Tuning a minibinder against pyridoxamine 5'-phosphate oxidase

The target is a protein annotated as pyridoxamine 5'-phosphate oxidase, from Thermodesulfobacteriota, and the sequence may represent one domain of it. Its site combines a proline-containing loop, short strand segments and a helical surface bearing methionines and alanines.

Target sequence: MNRKELMALFNNPTRLGTLATADSSGKVDNAVFSALQMVDENTVMMAIGDNRSYANLRENPRAAFVFFHPAPDPYAWQGGRVYMSVVKADESGPVFDQMVGTVRQMAGDRAADNIKAVLTFAIDEVRPLIDSGK

Starting minibinder, 86 residues: SVDLSGLSEEEKKEALAKIAMGRAKKFLADVIKNGSEELAEEAKELFKRFKKFPEEALKKAGSAEEFLFKVNFAESLFRGFKYLFN

A model of the two together, with the target as the first chain:
Amino acid sequence: MNRKELMALFNNPTRLGTLATADSSGKVDNAVFSALQMVDENTVMMAIGDNRSYANLRENPRAAFVFFHPAPDPYAWQGGRVYMSVVKADESGPVFDQMVGTVRQMAGDRAADNIKAVLTFAIDEVRPLIDSGK
Amino acid sequence: SVDLSGLSEEEKKEALAKIAMGRAKKFLADVIKNGSEELAEEAKELFKRFKKFPEEALKKAGSAEEFLFKVNFAESLFRGFKYLFN
Repeated sequence: MNRKELMALFNNPTRLGTLATADSSGKVDNAVFSALQMVDENTVMMAIGDNRSYANLRENPRAAFVFFHPAPDPYAWQGGRVYMSVVKADESGPVFDQMVGTVRQMAGDRAADNIKAVLTFAIDEVRPLIDSGK
Repeated sequence: SVDLSGLSEEEKKEALAKIAMGRAKKFLADVIKNGSEELAEEAKELFKRFKKFPEEALKKAGSAEEFLFKVNFAESLFRGFKYLFN
């Protein structure tokens, strides 16, 4: 799957996905998130609250996002494993304000007021959802 | 999948908006059918916000690609509202 195909699949809103993070000692966490998109072939942007996942990312910028589109046949699911690293965190400023504004418009004041940061990730590696020797 | 070849950028945006609206309505119907009354009411309120968004995006987006990015992100926020900051 090339990066354009990845973007189309990643950004399709029927996506479900989990973000794996770890603290500096390697203690892992894994949680469902929805407020993220590929903004180009190499970049993911995410709105995140003040939570354990963000606390981990402040200590360890490496993350893995597994995403999938469920289908009735359990082997027909489409998706991927996106390994990525935080390269920027905006807790204020124009990037932060723009994302907060979008979330406020779409999800209301409560959701927008819970945003702590807008994270920019560089994609390090992409692996297939089902690794059949590739 | 909808064949958009041969459509103008404005026609592509309109087709993509229709697709997004249909998906969002199906999701809402599923939540109303299968979810708690509280969850259904929350989804209905968020859908009121979502349904106004494609009209504004149509006015501002210069290309179908830009429009698709914006509308897909908006739909992701709507569909995933319980998981925004999990």

Binder helix 3 makes most of the starting contacts, reaching target P13, the stretch from V32 to V39 and the helical surface around M106, which binder helix 2 also meets. All structures and binding effects here are computed, and none has been measured. Each variant adds swaps to the best design so far, the incumbent, and is compared with it. Swaps are always in the binder, and the residues they contact are the target's.

The first variant combines R23L, L46I and F85E. R23 rests on target P13, L46 on A107, and F85 in a pocket that includes A47, I48, A111 and I115. Predicted affinity is far lower. No reliable bound arrangement emerges, so new contacts cannot be read. Putting a charged glutamate in a mostly nonpolar pocket is a plausible cause, though the other swaps may contribute.

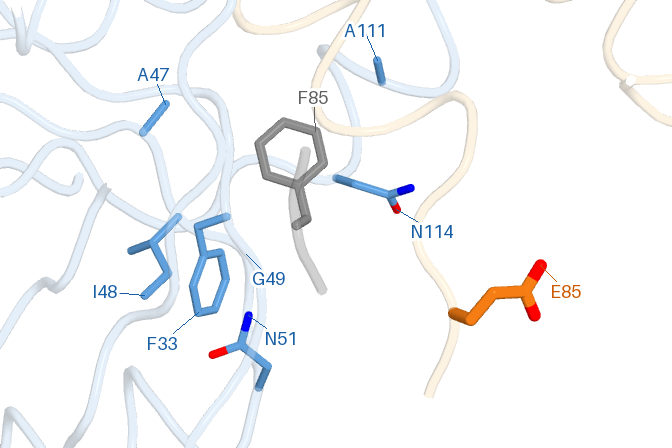
F85E is laid onto the incumbent's pose near target A47, I48 and A111, with the old side chain gray, the new one orange and target residues blue. Each close-up shows one of several predicted models, with close polar atoms joined by dashes; a bond that most other predictions lack is treated as absent in the text.

Next come F69L and R79I. F69 lies against target Q37 and V39, while R79 touches P13 and T14 and hydrogen-bonds to the P13 backbone. This variant is predicted to bind worse. L69 gains a backbone hydrogen bond to Q37 but loses V39, and I79 keeps only its packing against P13. The shorter side chains probably cover less surface, and isoleucine cannot replace arginine's hydrogen bond.

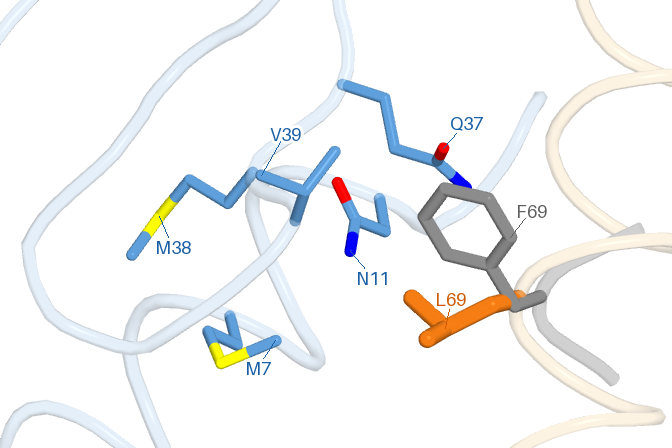
F69L is shown with target Q37, M38 and V39.

R49I and S76H alter two helices. R49 hydrogen-bonds to the backbone of target R104 and Q105, whereas S76 only grazes N11, P13, S34 and Q37. The pair is expected to reduce affinity greatly. H76 makes hydrogen bonds to N12, R15 and Q37, but I49 retains only packing against M106 and A107. The new bonds may not repay the loss of arginine's hold on the backbone carbonyls.

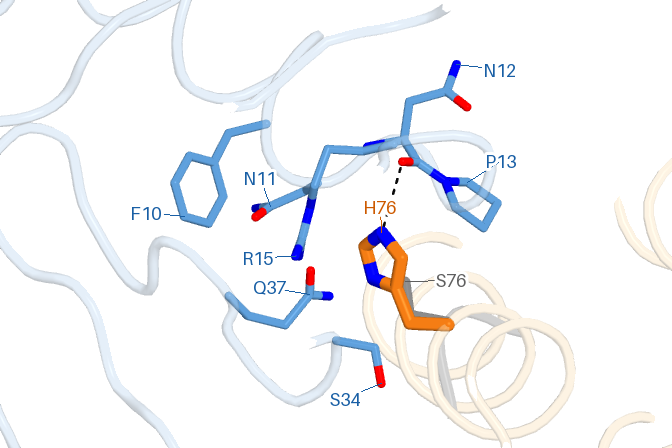
S76H is shown with target N12, P13, R15 and Q37.

Another variant pairs R49M, at that same arginine, with L77R, replacing a leucine nestled among target A35, V103 and M106. It is predicted to bind far more weakly, and its placement is uncertain. Methionine cannot donate arginine's hydrogen bonds, and R77 would bring a charge into a greasy patch. Either could account for the result.

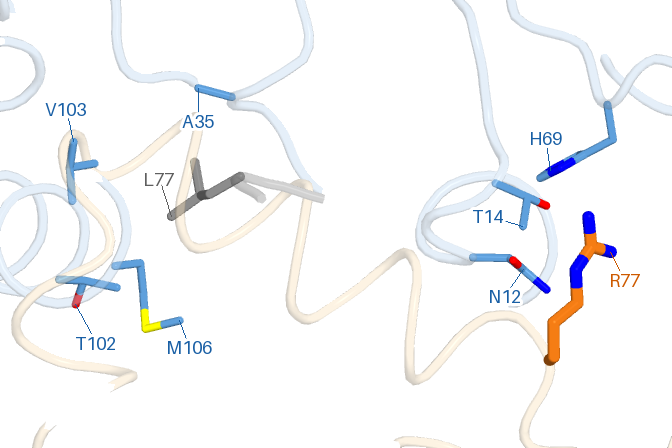
L77R is laid onto the incumbent's pose near target A35, V103 and M106.

A74I, S76L and F85W each enlarge a side chain. A74 touches target M106, S76 sits loosely near P13, and F85 occupies its pocket. The variant is far inferior by the score. I74 still meets M106 and L76 reaches P13 and R15, but W85 keeps only A111 and N114. Tryptophan may fit the pocket poorly, or isoleucine may crowd a space suited to alanine.

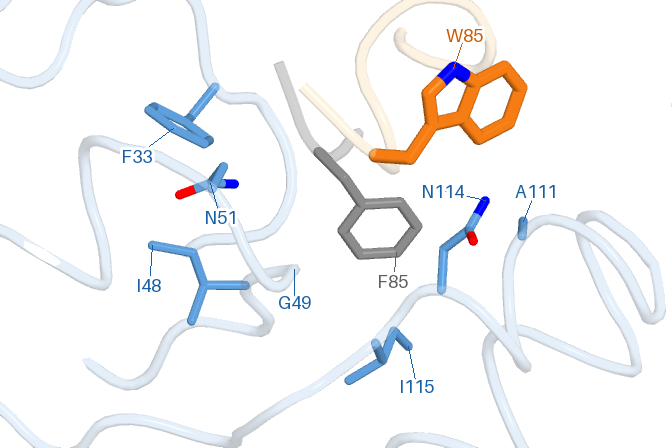
F85W is shown with target I48, A111, N114 and I115.

F50M, F73D and R79W follow. F50 leans on target M106, F73 spans A35, Q37, M99 and T102, and R79 holds the P13 loop. Predicted affinity is much lower, with no dependable model of the complex. F73D is a reasonable suspect, since a small charged group can hardly replace a ring bridging two parts of the site, but its effect is not isolated.

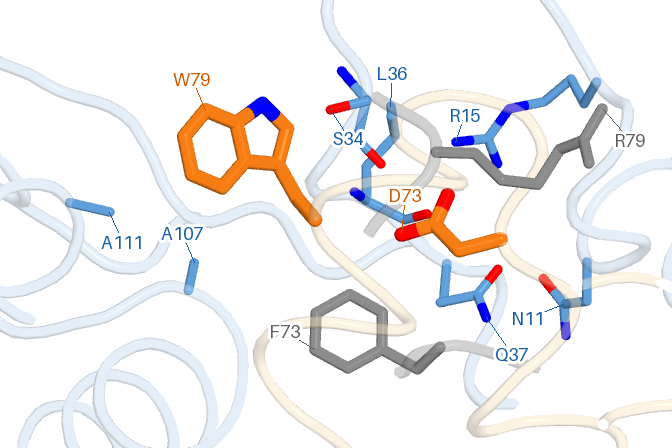
F73D and R79W are laid onto the incumbent's pose, with target R15, S34 and Q37.

R23V and L84Q replace an arginine on target P13 and a leucine that brushes F33, A35, A111 and nearby residues. The variant is predicted to bind far worse and cannot be placed with confidence. Such modest contacts do not readily explain so large a drop.

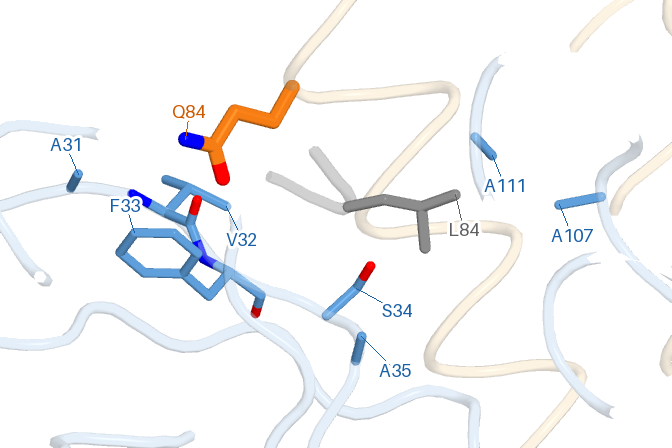
L84Q is laid onto the incumbent's pose near target F33, A35 and A111.

The next variant carries N72Q, L84I and N86S. N72 touches target P13, L84 makes its glancing contacts, and N86 hydrogen-bonds to the V32 backbone. Predicted affinity is about the same, so the starting design remains the incumbent. Q72 adds N11, and I84 meets A35 and bonds through its backbone to S34, while S86 loses the V32 bond. Small gains and losses may cancel.

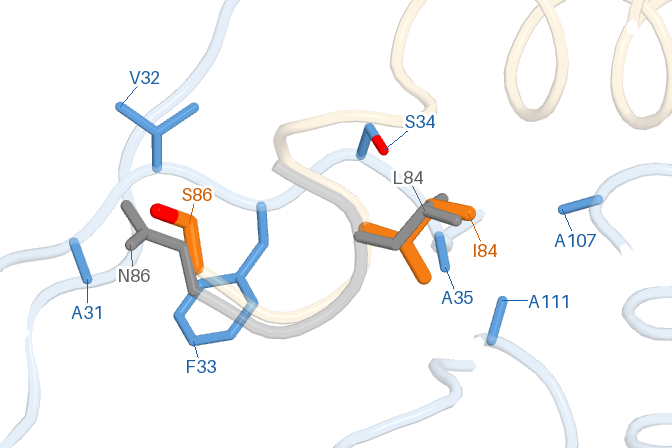
L84I and N86S are shown with target V32, S34 and A35.

S76L and F81Y both lie in helix 3, where S76 skims the target around P13 and F81 has no consistent contact. The pair is expected to enhance affinity, and this variant becomes the incumbent. L76 lies against P13 and R15, and Y81 reaches A107. The binder's tail also shifts: the L84 backbone bonds to target N114, and F85 gains R110 while leaving I48, G49 and N51. Added packing may explain the gain, though neither swap is tested alone. S76L also appeared beside A74I and F85W, a reminder that a group's result is no verdict on each member.

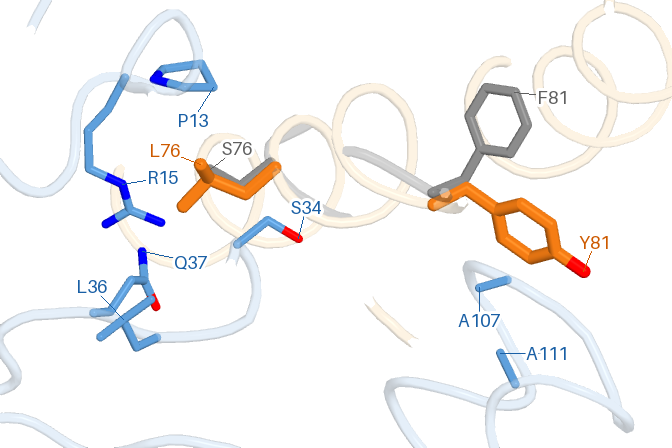
S76L and F81Y are shown with target P13, R15 and A107.

With L76 and Y81 carried forward, L46F, R49K and A74D change residues that touch target A107, the R104 and Q105 backbone, and M106, respectively. Predicted affinity is far lower, and no trustworthy arrangement is found. Aspartate beside methionine may be costly to strip of water, and lysine may not reproduce arginine's bonding geometry.

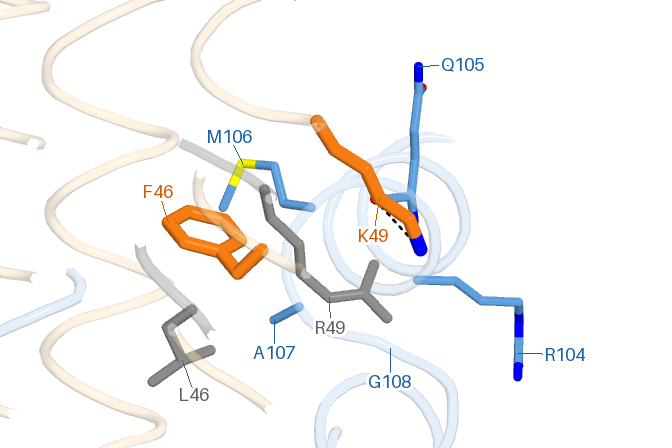
R49K and L46F are shown with target R104, Q105, M106 and A107.

R49K appears again, now with F69I and L84Y. R49 holds the target backbone, F69 covers Q37 and V39, and the L84 backbone bonds to N114. This combination is predicted to bind much more weakly, leaving its contacts uncertain. The shared lysine suggests that positive charge alone may not suffice at binder position 49, although its companions could be responsible both times.

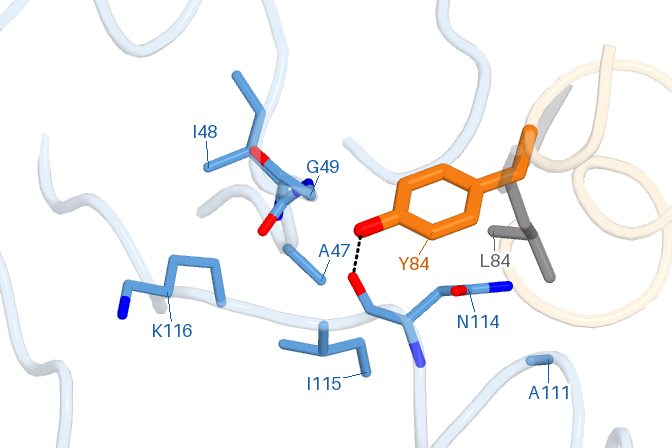
L84Y is shown with target A47, A111, N114 and I115.

F69M and F85V remove two rings, one on target Q37 and V39, the other on R110, A111 and N114. Predicted affinity is essentially unchanged, and the incumbent stays. M69 preserves the phenylalanine's contacts, while V85 touches R110 and A111 and bonds through its backbone to N114. Neither ring seems essential when a nonpolar replacement reaches the same surface.

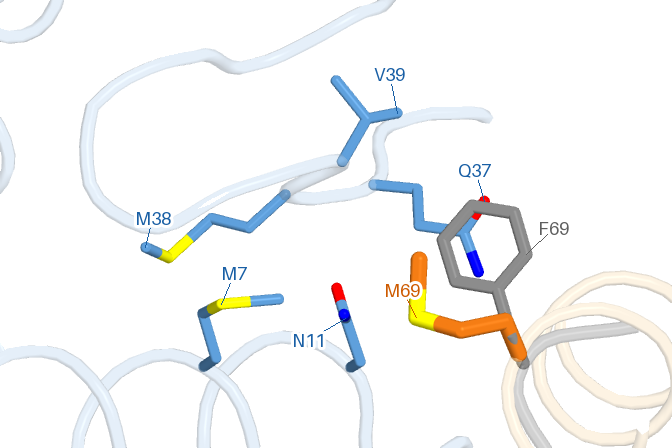
F69M is shown with target Q37, M38 and V39.

E56S, F69W and L84Q come next. In the incumbent, E56 hydrogen-bonds to target Q105, F69 lies over Q37 and V39, and L84 bonds to N114. By the score, this variant is far inferior. With no credible complex to inspect, the causes are tentative: tryptophan may be too bulky, and position 84 may need a nonpolar side chain, since both variants containing L84Q fare poorly.

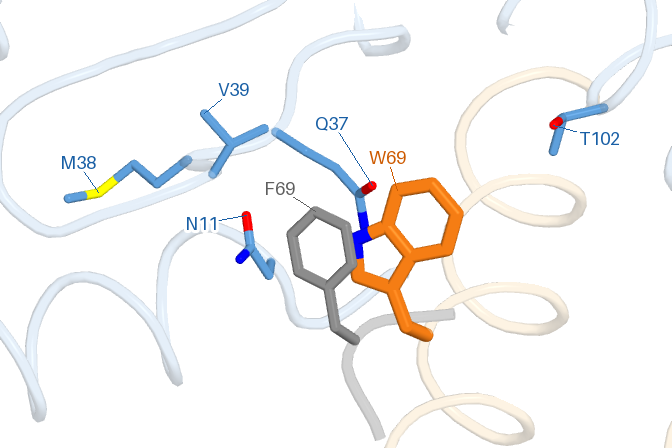
F69W is shown with target Q37, V39 and T102.

R49S, L76R and F85M replace the backbone-binding arginine, the leucine on target P13 and R15, and the ring beside A111. Together they are expected to reduce affinity sharply. S49 keeps the bond to Q105 but loses R104, and M85 moves to G49 and I115. R76 bonds to the loop backbone but brings its positive charge close to target R15. That repulsion and the reduced reach at position 49 may both matter.

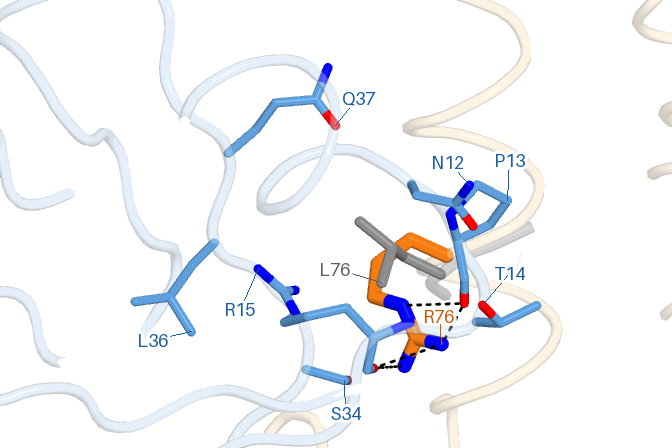
L76R is shown with target P13, R15 and S34.

Another variant introduces K25E, P54V and N72D. K25 and P54 make no lasting target contact, while N72 touches P13 and hydrogen-bonds to the N11 backbone. It is predicted to bind more tightly, and all three swaps pass into the new incumbent. E25 and V54 remain off the interface, D72 keeps only P13, and binder L77 gains target T102. These contacts do not explain the improvement. Removing a proline could steady helix 2, or the changed charge could help.

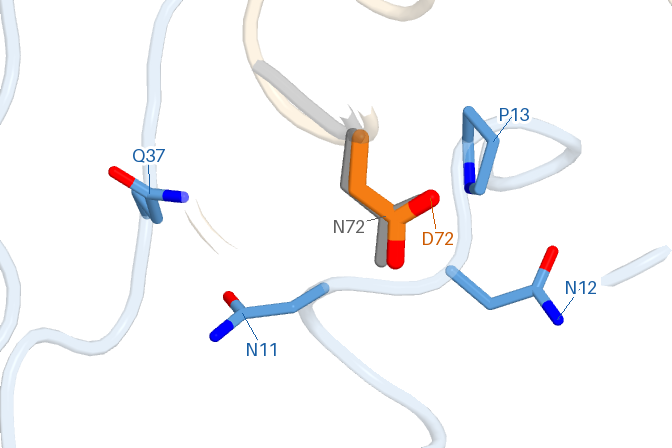
N72D is shown with target N11, N12 and P13.

D72N and L76S restore two starting residues, where D72 touches target P13 and L76 touches P13 and R15. Predicted affinity is about level, so the incumbent is kept. N72 regains its N11 bond, and S76 draws away from the loop. Unless the two reversals offset each other, the earlier gains probably owe more to the remaining swaps, F81Y, K25E and P54V.

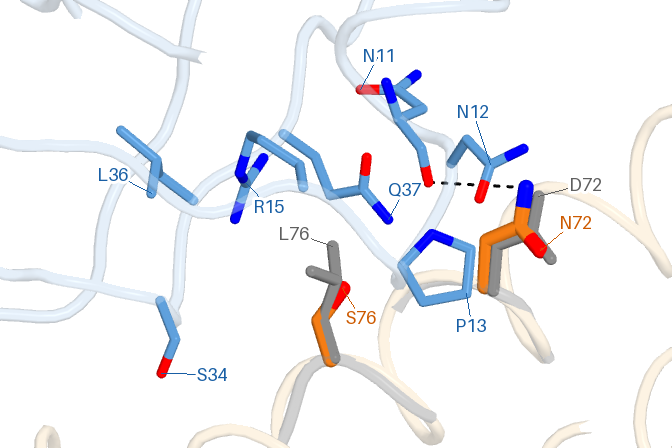
L76S and D72N are shown with target N11, P13 and R15.

F50I, E56H and F69Y change a ring on target M106, a glutamate now without a stable contact, and the ring on Q37 and V39. The variant is predicted to bind worse. I50 still meets M106, H56 stays clear of the target, and Y69 adds a hydrogen bond to Q37. The contacts offer no clear reason, and an extra hydrogen bond evidently does not guarantee a gain.

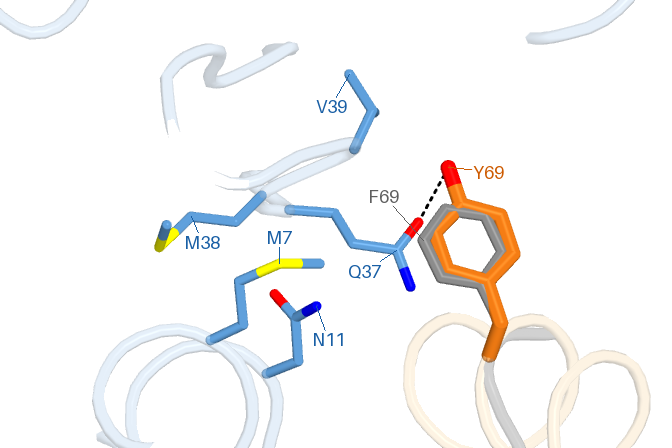
F69Y is shown with target Q37, M38 and V39.

The best design overall carries K25E, P54V, N72D, S76L and F81Y. It is predicted to bind far better than the start, and its interface is modelled with confidence.

Final sequence: SVDLSGLSEEEKKEALAKIAMGRAEKFLADVIKNGSEELAEEAKELFKRFKKFVEEALKKAGSAEEFLFKVDFAELLFRGYKYLFN

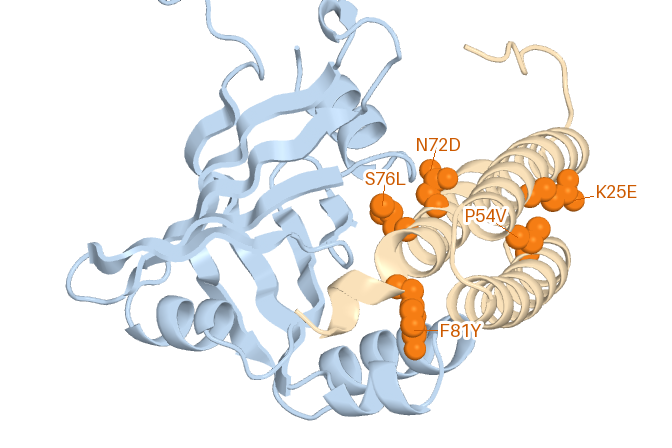
The whole final complex shows the target in pale blue and the binder in pale orange, with side chains that differ from the start as orange spheres.

Against this target, the predictions favor a nonpolar center, with binder F73 and L77 bridging target A35 and the neighboring helix, and binder F50 and a small A74 against target M106. They favor arginines at binder positions 49 and 79, bonding to the target backbone at R104 and Q105 and at P13, respectively. Binder position 69 accepts phenylalanine or methionine, 84 leucine or isoleucine, 85 phenylalanine or valine, and 76 leucine or serine. The preferred designs also place Y81 against target A107 and carry E25 and V54 away from the interface.

The predictions disfavor charges at binder positions 73, 74, 77 and 85, arginine beside target R15, tryptophan at binder 69 or 85, glutamine at 84, and replacement of R49. Because every swap is tested in company, these preferences are inferred from combinations and remain uncertain for any single residue.